Q: The target is a DUF370 domain-containing protein from Bacillota, with this sequence: MFLHLGGEIAVHSSEVIAILDIESTLKSKDSKAFLKICKEKGFIHKITNEEPRSFVITEKQEHLAKSGNRIRKLVIYYSPISAPTLQKRAAFIPE

The starting design is an 84-residue minibinder: GKPLIKKPIEVPAGPHAKATILSIIRDGNIVTIRWKEEVVNKKGKILTRYRRINFIVEDDDEKKLVKLAKLLANLIAEAWARLQ

Predicted starting complex, target first:
């Protein structure tokens, strides 16, 4: 049920929206603009100091303690693990 | 909640995919984006799925929120097309 993204970071498979290759994504002006906006809004979480090989778009669900409300946060991980490797691992994780 | 678009927005997502943003609804600080993805597989068949994402925002700039929705739908639809 968890996908390890490198370092000490793991995410639940149900939180994963997309796994994308960094190199092919940076070929697109629209993709660069998306990442720039996400960096400005603080959505980016860098896992290690190593060169990233993929980025993983997740939607995290948080439970506000006293109110019982659930909120969702967009978190994008820069992972040192390649997109094909992460996609293969995610295919073997039951939901 | 307050709708941020009046009609669906078609978003091209590469040569084998299209996304259509169906709604962007803001309720307080929570934004919900709903979109449809259409991809063409290797056999030429059109595959369709519907997606939704919720997230928290603090700014009130509706144009920037619409731009974020377009870019997000583009990226996710293109990624799905590459798996087909």
């Amino acid at each position: 049920m968890f996908l390890h993204l490198g370092g000490e970071i793991a995410v639940h498979s149900s939180e994963v929206i997309a796994i994308l290759d960094i190199e092919s994504t940076l070929k697109s002006k629209d993709s660069k603009a998306f990442l720039k906006i996400c960096k400005e809004k603080g959505f980016i979480h860098k896992i290690t100091n190593e060169e990233p090989r993929s980025f993983v778009i997740t939607e995290k669900q948080e439970h506000l303690a006293k109110s019982g409300n659930r909120i969702r946060k967009l978190v994008i991980y820069y992972s040192p693990i390649s997109a094909p490797t992460l996609q293969k691992r995610a295919a073997f994780i039951p939901e | 909640g307050k709708p941020l678009i009046k009609k669906p927005i078609e978003v091209p997502a590469g040569p084998h995919a299209k996304a259509t943003i169906l709604s962007i609804i803001r309720d307080g600080n929570i934004v919900t984006i709903r979109w449809k993805e259409e991809v063409v597989n290797k056999k030429g068949k059109i595959l369709t799925r519907y997606r939704r994402i919720n997230f928290i925002v603090e700014d009130d700039d509706e144009k920037k929120l619409v731009k974020l929705a377009k870019l997000l739908a583009n990226l996710i639809a293109e990624a799905w097309a590459r798996l087909q």

Where do the two meet?

A: The binder's strand 4 runs alongside the target strand carrying Ile71 and Arg72. Its helix 1 lays nonpolar side chains against target Ile17, Leu20 and Phe34, and in the loop between, binder Asp59 forms a salt bridge with target Lys41. All structures here are predicted, and the outcomes are computed from their interfaces rather than measured. Each variant is compared with the template, the best design so far.

Q: What happens with Ile53Tyr and Asn54Arg, neighbours on strand 4?

A: The variant ranks lower. In the template, Ile53 rests against target Glu59, while Asn54 makes a backbone hydrogen bond to that glutamate and touches target Arg72. The variant has no reliable predicted placement. Larger side chains may disturb the strand pairing, but neither mutation can be singled out.

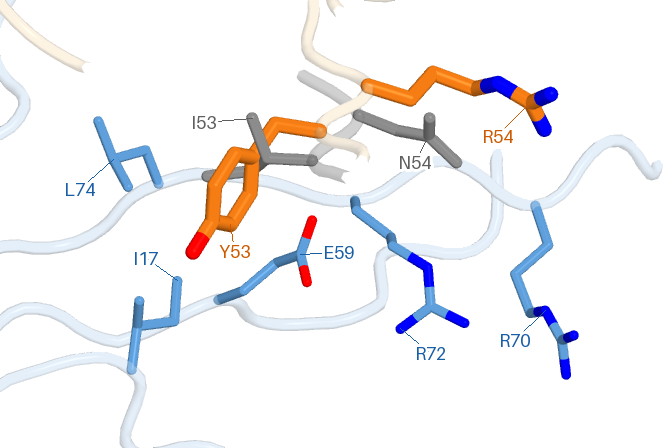
Binder Ile53Tyr and Asn54Arg, with old side chains in gray, new ones in orange, and target residues, including Glu59, Arg72 and Leu74, in blue. Only one of the repeated predictions is pictured each time, with dashes for its possible hydrogen bonds; only those that persist from model to model count as bonds in the text.

Q: And Leu72Tyr with Ala79Val, on helix 1?

A: The predicted effect is negative. Leu72 sits against target Phe34 and Ala79 against target Leu20, and with both replaced the binding mode becomes uncertain. Tyrosine brings bulk and a hydroxyl to a nonpolar surface, while valine suits helices less well than alanine, so either could contribute.

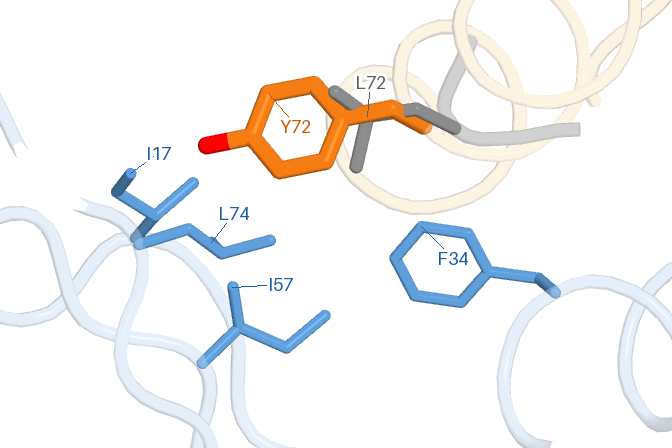
Binder Leu72Tyr beside target Ile17, Phe34, Ile57 and Leu74.

Q: How does Arg51Ile fare on strand 4?

A: Predicted affinity is lower. Arg51 only grazes target Ile17, which might seem a natural partner for another isoleucine, yet no dependable complex emerges with Ile51. That faint original contact does not explain the loss.

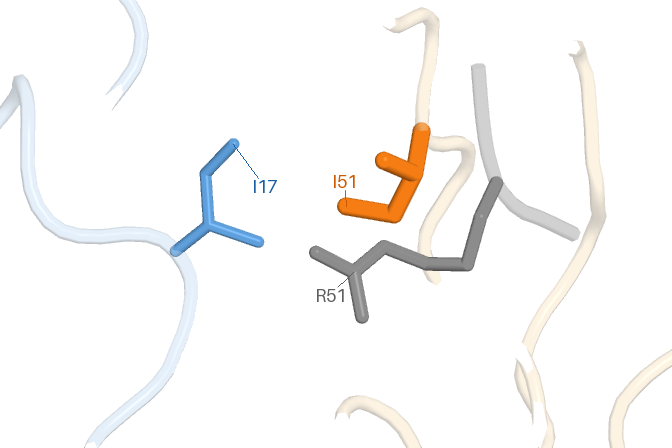
Binder Arg51Ile next to target Ile17.

Q: What about Phe55Trp, further along that strand?

A: It ranks below the template. Binder Phe55 lightly brushes target Arg72 and Leu74, and the tryptophan variant cannot be placed with confidence. The larger double ring may not fit the space available.

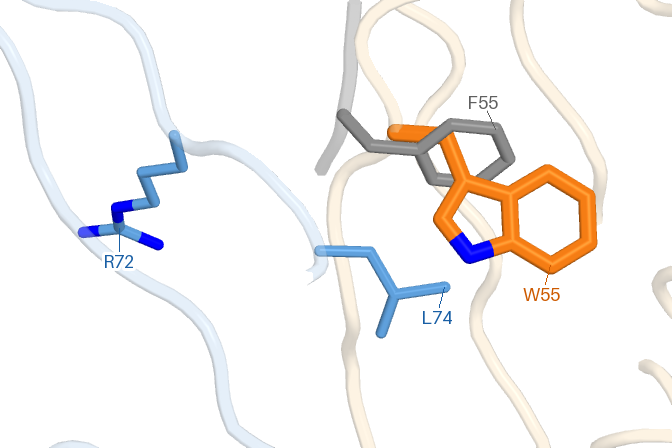
Binder Phe55Trp near target Arg72 and Leu74.

Q: And Phe55Ile at the same position?

A: The ranking is about the same, so the template stays. Ile55 settles against target Phe43 and Leu74, a fuller contact than the phenylalanine makes. Binder Asn54 gains a backbone hydrogen bond with target Leu74 but loses its bond to Glu59 and its packing against Arg72. These changes may offset one another.

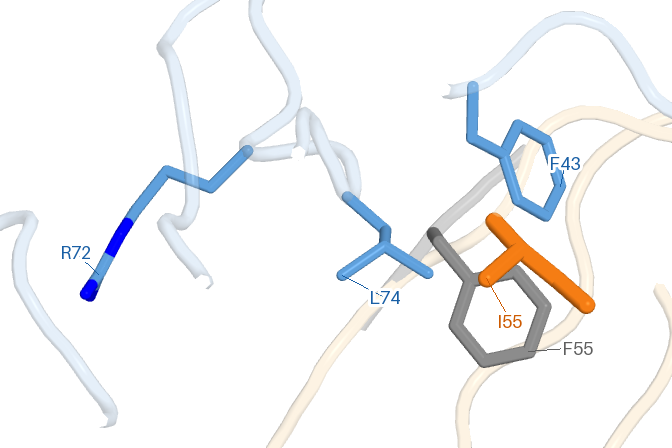
Binder Phe55Ile with target Phe43, Arg72 and Leu74.

Q: What comes of pairing Ile56Trp on the strand with Leu75Tyr on the helix?

A: The pair lowers predicted affinity. Ile56 touches target Ile71 and shares a backbone hydrogen bond with target Arg72, while Leu75 lies against target Leu20 and Phe34. The new contacts are uncertain, but either aromatic ring could crowd a place that an aliphatic side chain already fills.

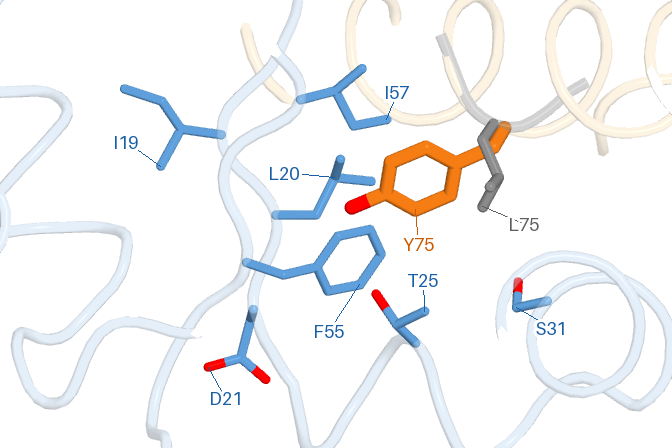
Binder Leu75Tyr, overlaid on the template's pose, with target residues including Ile19, Leu20, Asp21 and Ser31.

Q: What does Asn74Lys do on helix 1?

A: It ranks far higher and becomes the template. Asn74 scarcely reaches target Asp30, whereas Lys74 forms a salt bridge with it. The longer, positively charged side chain suits that carboxylate, and since this is the only mutation, the new pairing is the likely reason for the gain.

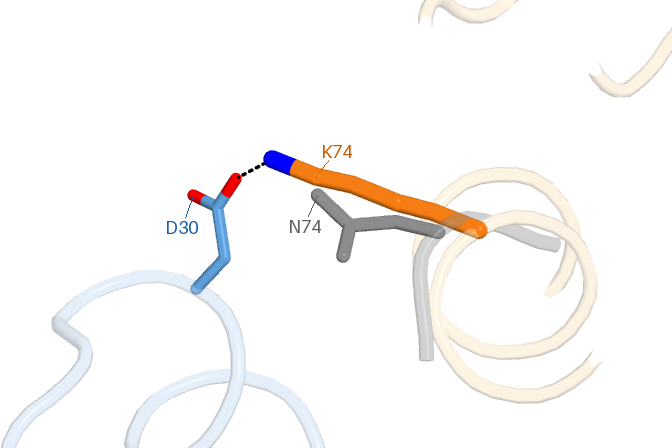
Binder Asn74Lys beside target Asp30.

Q: With Lys74 in place, how do Ile53Arg and Leu68Pro compare?

A: The predicted effect is strongly negative. In this template, Ile53 contacts target Glu59 and Leu74, and Leu68 contacts target Phe34 and Ile37. The variant yields no trustworthy arrangement. Proline lacks the backbone amide hydrogen that a helix relies on and could distort helix 1, though the arginine on the strand may also matter.

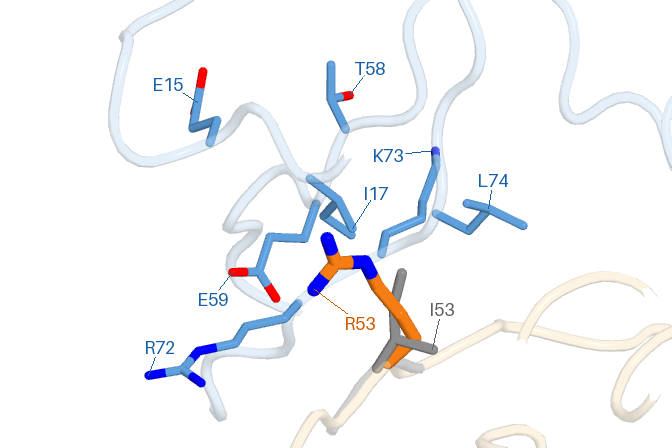
Binder Ile53Arg, overlaid on the template's pose, with target residues including Glu59, Arg72 and Leu74.

Q: How about Ile76Phe alone?

A: Predicted affinity is far lower. Ile76 reaches from helix 1 to target Ile17, and with phenylalanine there the binder's position is unresolved. Both residues are hydrophobic, which suggests that size or shape is the problem: a rigid ring may not fit against the target's strands here.

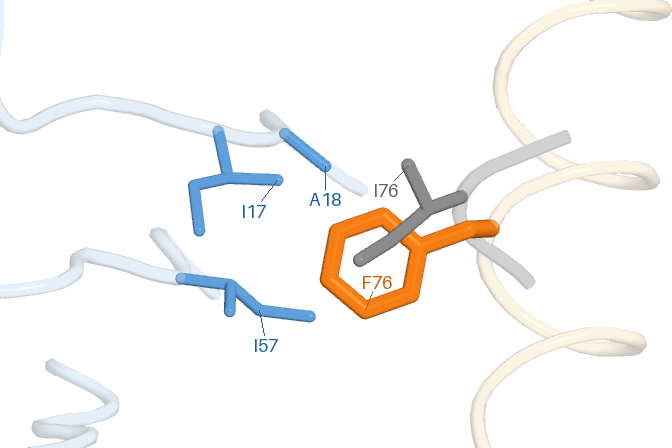
Binder Ile76Phe among target Ile17, Ala18 and Ile57.

Q: What about Lys64Arg and Lys67Val, early in the helix?

A: The predicted effect is neutral, and neither is kept. Arg64 preserves the lysine's salt bridge with target Glu40 but gives up its packing against Ile37 and Lys41. The shorter Val67 only skims target Ile37, where Lys67 makes fuller contact. Elsewhere, binder Arg51 gains a hydrogen bond to the backbone of target Ile17, perhaps compensating, and binder Ile76 shifts from Ile17 to Ala18.

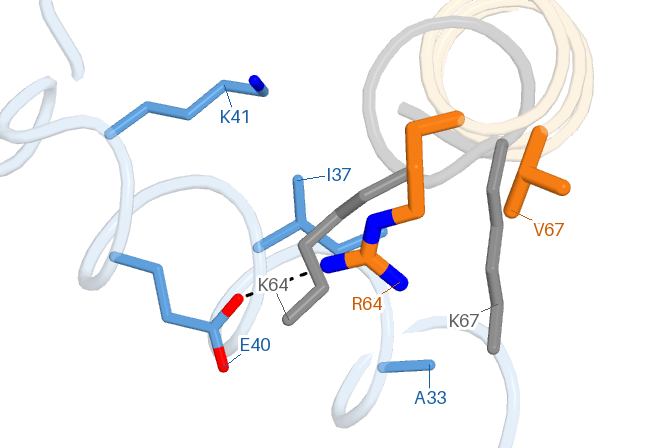
Binder Lys64Arg and Lys67Val with target Ala33, Ile37, Glu40 and Lys41.

Q: How does Arg52Tyr combined with Leu72Trp rank?

A: Far lower. Binder Arg52 lies near the like charge of target Arg72, and binder Leu72 fits against target Phe34 and Ile57. Tyrosine would remove that repulsion, but no convincing complex is predicted. Both variants with an aromatic residue at binder position 72 rank lower, which suggests crowding, although neither isolates that mutation.

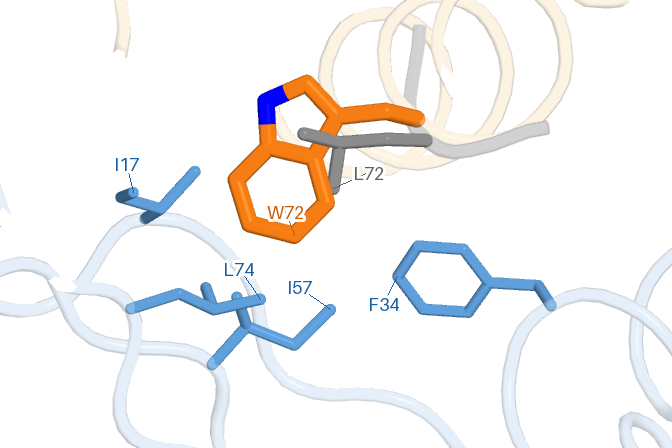
Binder Leu72Trp amid target Ile17, Phe34, Ile57 and Leu74.

Q: What is the effect of Leu68Val by itself?

A: Predicted affinity drops sharply. Leu68 spans Phe34 and Ile37 on the target's helix, and the valine variant has no well-defined placement. Valine is shorter and branches next to the backbone, so it may both reach less well and weaken the binder's helix.

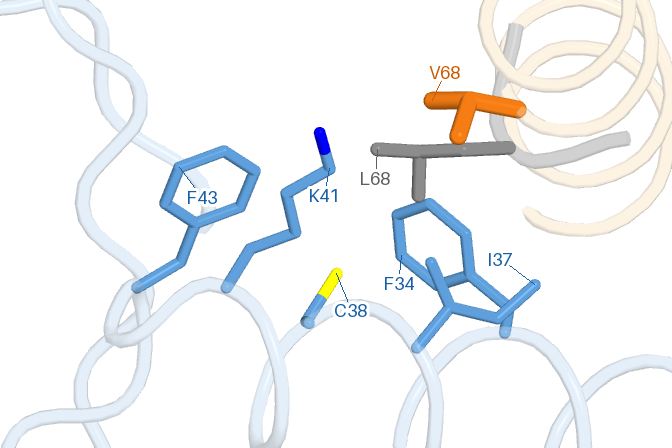
Binder Leu68Val facing target Phe34, Ile37, Cys38, Lys41 and Phe43.

Q: And Leu68Ile together with Arg82Leu?

A: This variant ranks lower. Ile68 keeps target Ile37 but trades Phe34 for Lys41. Binder Lys64 also loses its packing against target Ile37 and Lys41, and binder Leu72 loses target Ile57. At the helix's far end, Arg82 just grazes target Leu20, while Leu82 finds no consistent partner. Alongside the valine result, this suggests that leucine's shape matters at 68, though Arg82Leu may share responsibility.

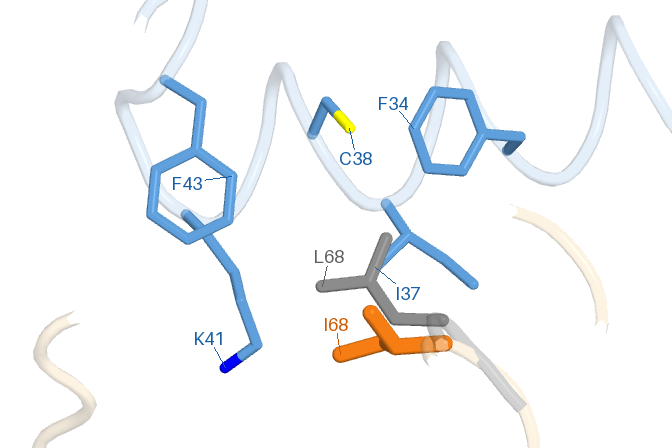
Binder Leu68Ile facing target Phe34, Ile37, Cys38, Lys41 and Phe43.

Q: What happens with Lys64Trp and Ala79Phe, toward opposite ends of the helix?

A: The predicted effect is strongly positive, and both join Lys74 in the template. Trp64 gives up the salt bridge with target Glu40, retains Ile37 and Lys41, and adds Phe43. Where Ala79 hardly meets target Ala18 and Leu20, Phe79 lies against both, along with Ile19, Gln87 and Phe92. Binder Arg51 also gains a salt bridge with target Glu59, and binder Leu83 reaches target Phe92. The rings appear to cover largely nonpolar surface that was underused, but their separate contributions are unknown.

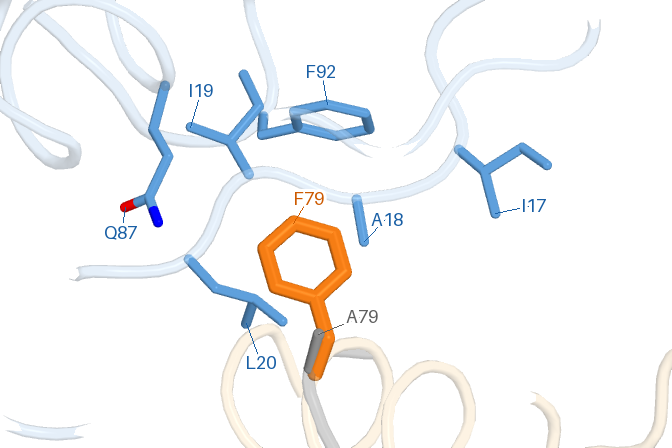
Binder Ala79Phe with target Ile17, Ala18, Ile19, Leu20, Gln87 and Phe92.

Q: On that template, what does Lys67Arg do?

A: Predicted affinity is essentially unchanged, so Lys67 stays. Either long, positive side chain leans on target Ile37. Among the binder's strand residues, Asn54 gains a backbone hydrogen bond to target Glu59 and Phe55 meets target Lys73. Meanwhile Arg51 loses its salt bridge, and Ile30 and Ile53 lose target Leu64 and Leu74, respectively.

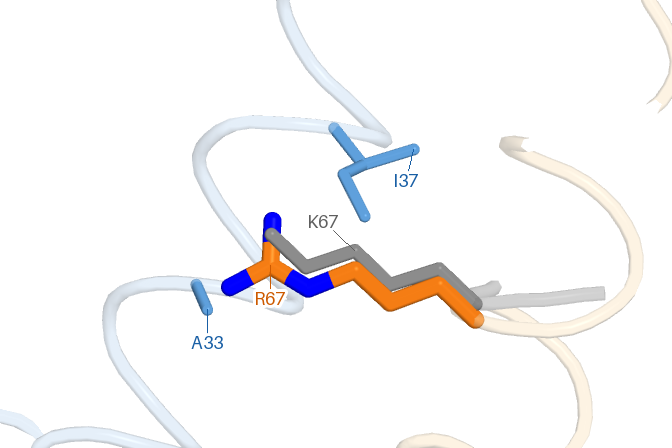
Binder Lys67Arg near target Ala33 and Ile37.

Q: How does Phe55Leu compare, back on strand 4?

A: It ranks higher and is carried forward. Binder Phe55 touches target Phe43 in this template, whereas Leu55 engages both Phe43 and Leu74. Leucine may fit between them better. However, isoleucine reaches the same pair on the starting design without a gain, so those contacts are not a complete explanation.

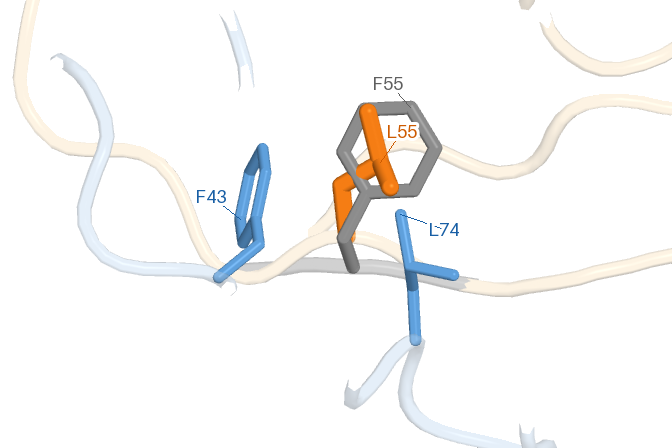
Binder Phe55Leu with target Phe43 and Leu74.

Q: What about Leu71Tyr, in the middle of the helix?

A: It ranks about level with the template and is not kept. Leu71 covers target Asp30, Ala33 and Phe34, and Tyr71 retains these while adding Ile37. There seems to be room for a ring here, but the extra contact brings no predicted advantage.

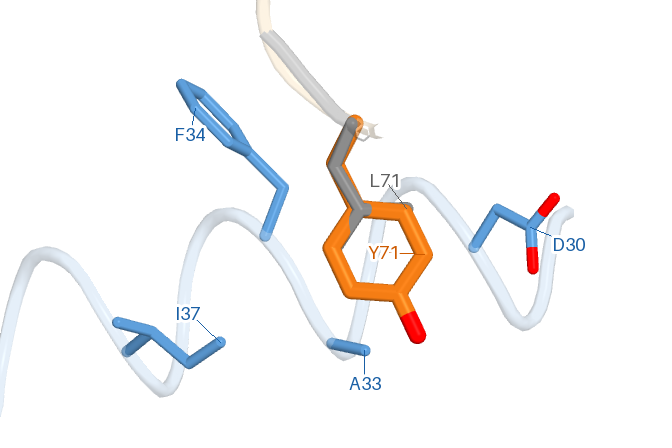
Binder Leu71Tyr beside target Asp30, Ala33, Phe34 and Ile37.

Q: And Leu55Ala with Leu83Met?

A: There is little change in predicted affinity, and the template stands. Ala55 keeps target Phe43 but loses Leu74, while Met83, at the helix's end, keeps target Phe92 and adds Ile93. A loss at one site may balance a gain at the other, or both mutations may matter little.

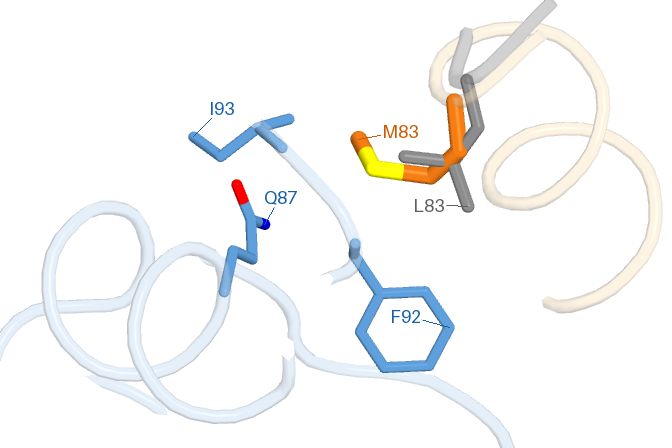
Binder Leu83Met near target Gln87, Phe92 and Ile93.

Q: Which design is best overall?

A: The one carrying Phe55Leu, Lys64Trp, Asn74Lys and Ala79Phe. It ranks far higher than the start, and its interface is predicted with confidence.

Its sequence is: GKPLIKKPIEVPAGPHAKATILSIIRDGNIVTIRWKEEVVNKKGKILTRYRRINLIVEDDDEKWLVKLAKLLAKLIAEFWARLQ

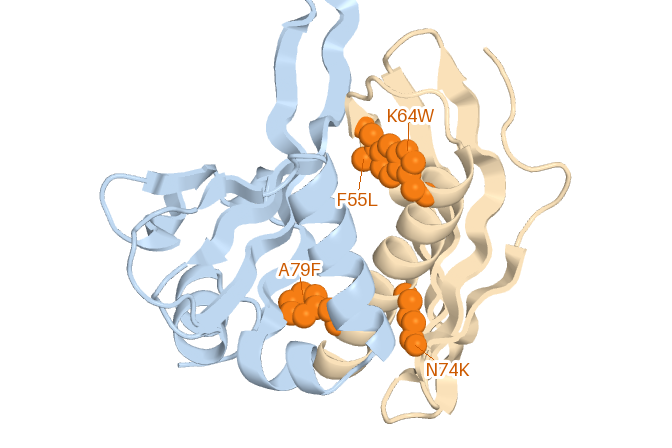
The whole final complex, with the target in pale blue, the binder in pale orange and the side chains that differ from the start as orange spheres.

Q: What does this target want from a binder?

A: The predictions favor a strand paired with the target's backbone at Arg72 and Leu74, here through binder Asn54, next to a helix with a closely fitted hydrophobic face. On that face, Leu68, Leu72, Leu75 and Ile76 supply aliphatic side chains for the surface around target Phe34, Ile57, Leu20 and Ile17. Large rings are favored toward the ends, at least as a pair: Trp64 by target Ile37 and Phe43, and Phe79 by target Leu20 and Phe92. Lys74 provides a favored positive charge opposite target Asp30, and Asp59 keeps its salt bridge with target Lys41.

On the binder's strand, the best design has nonpolar Ile53, Leu55 and Ile56, though position 55 tolerates several side chains, as do helix positions 67 and 71. The predictions argue against valine at 68, phenylalanine at 76, tryptophan at 55 and isoleucine at 51. Proline or isoleucine at 68 and bulkier residues at 53, 54, 56, 72 and 75 also look unfavorable, with less certainty because each appears only alongside another mutation.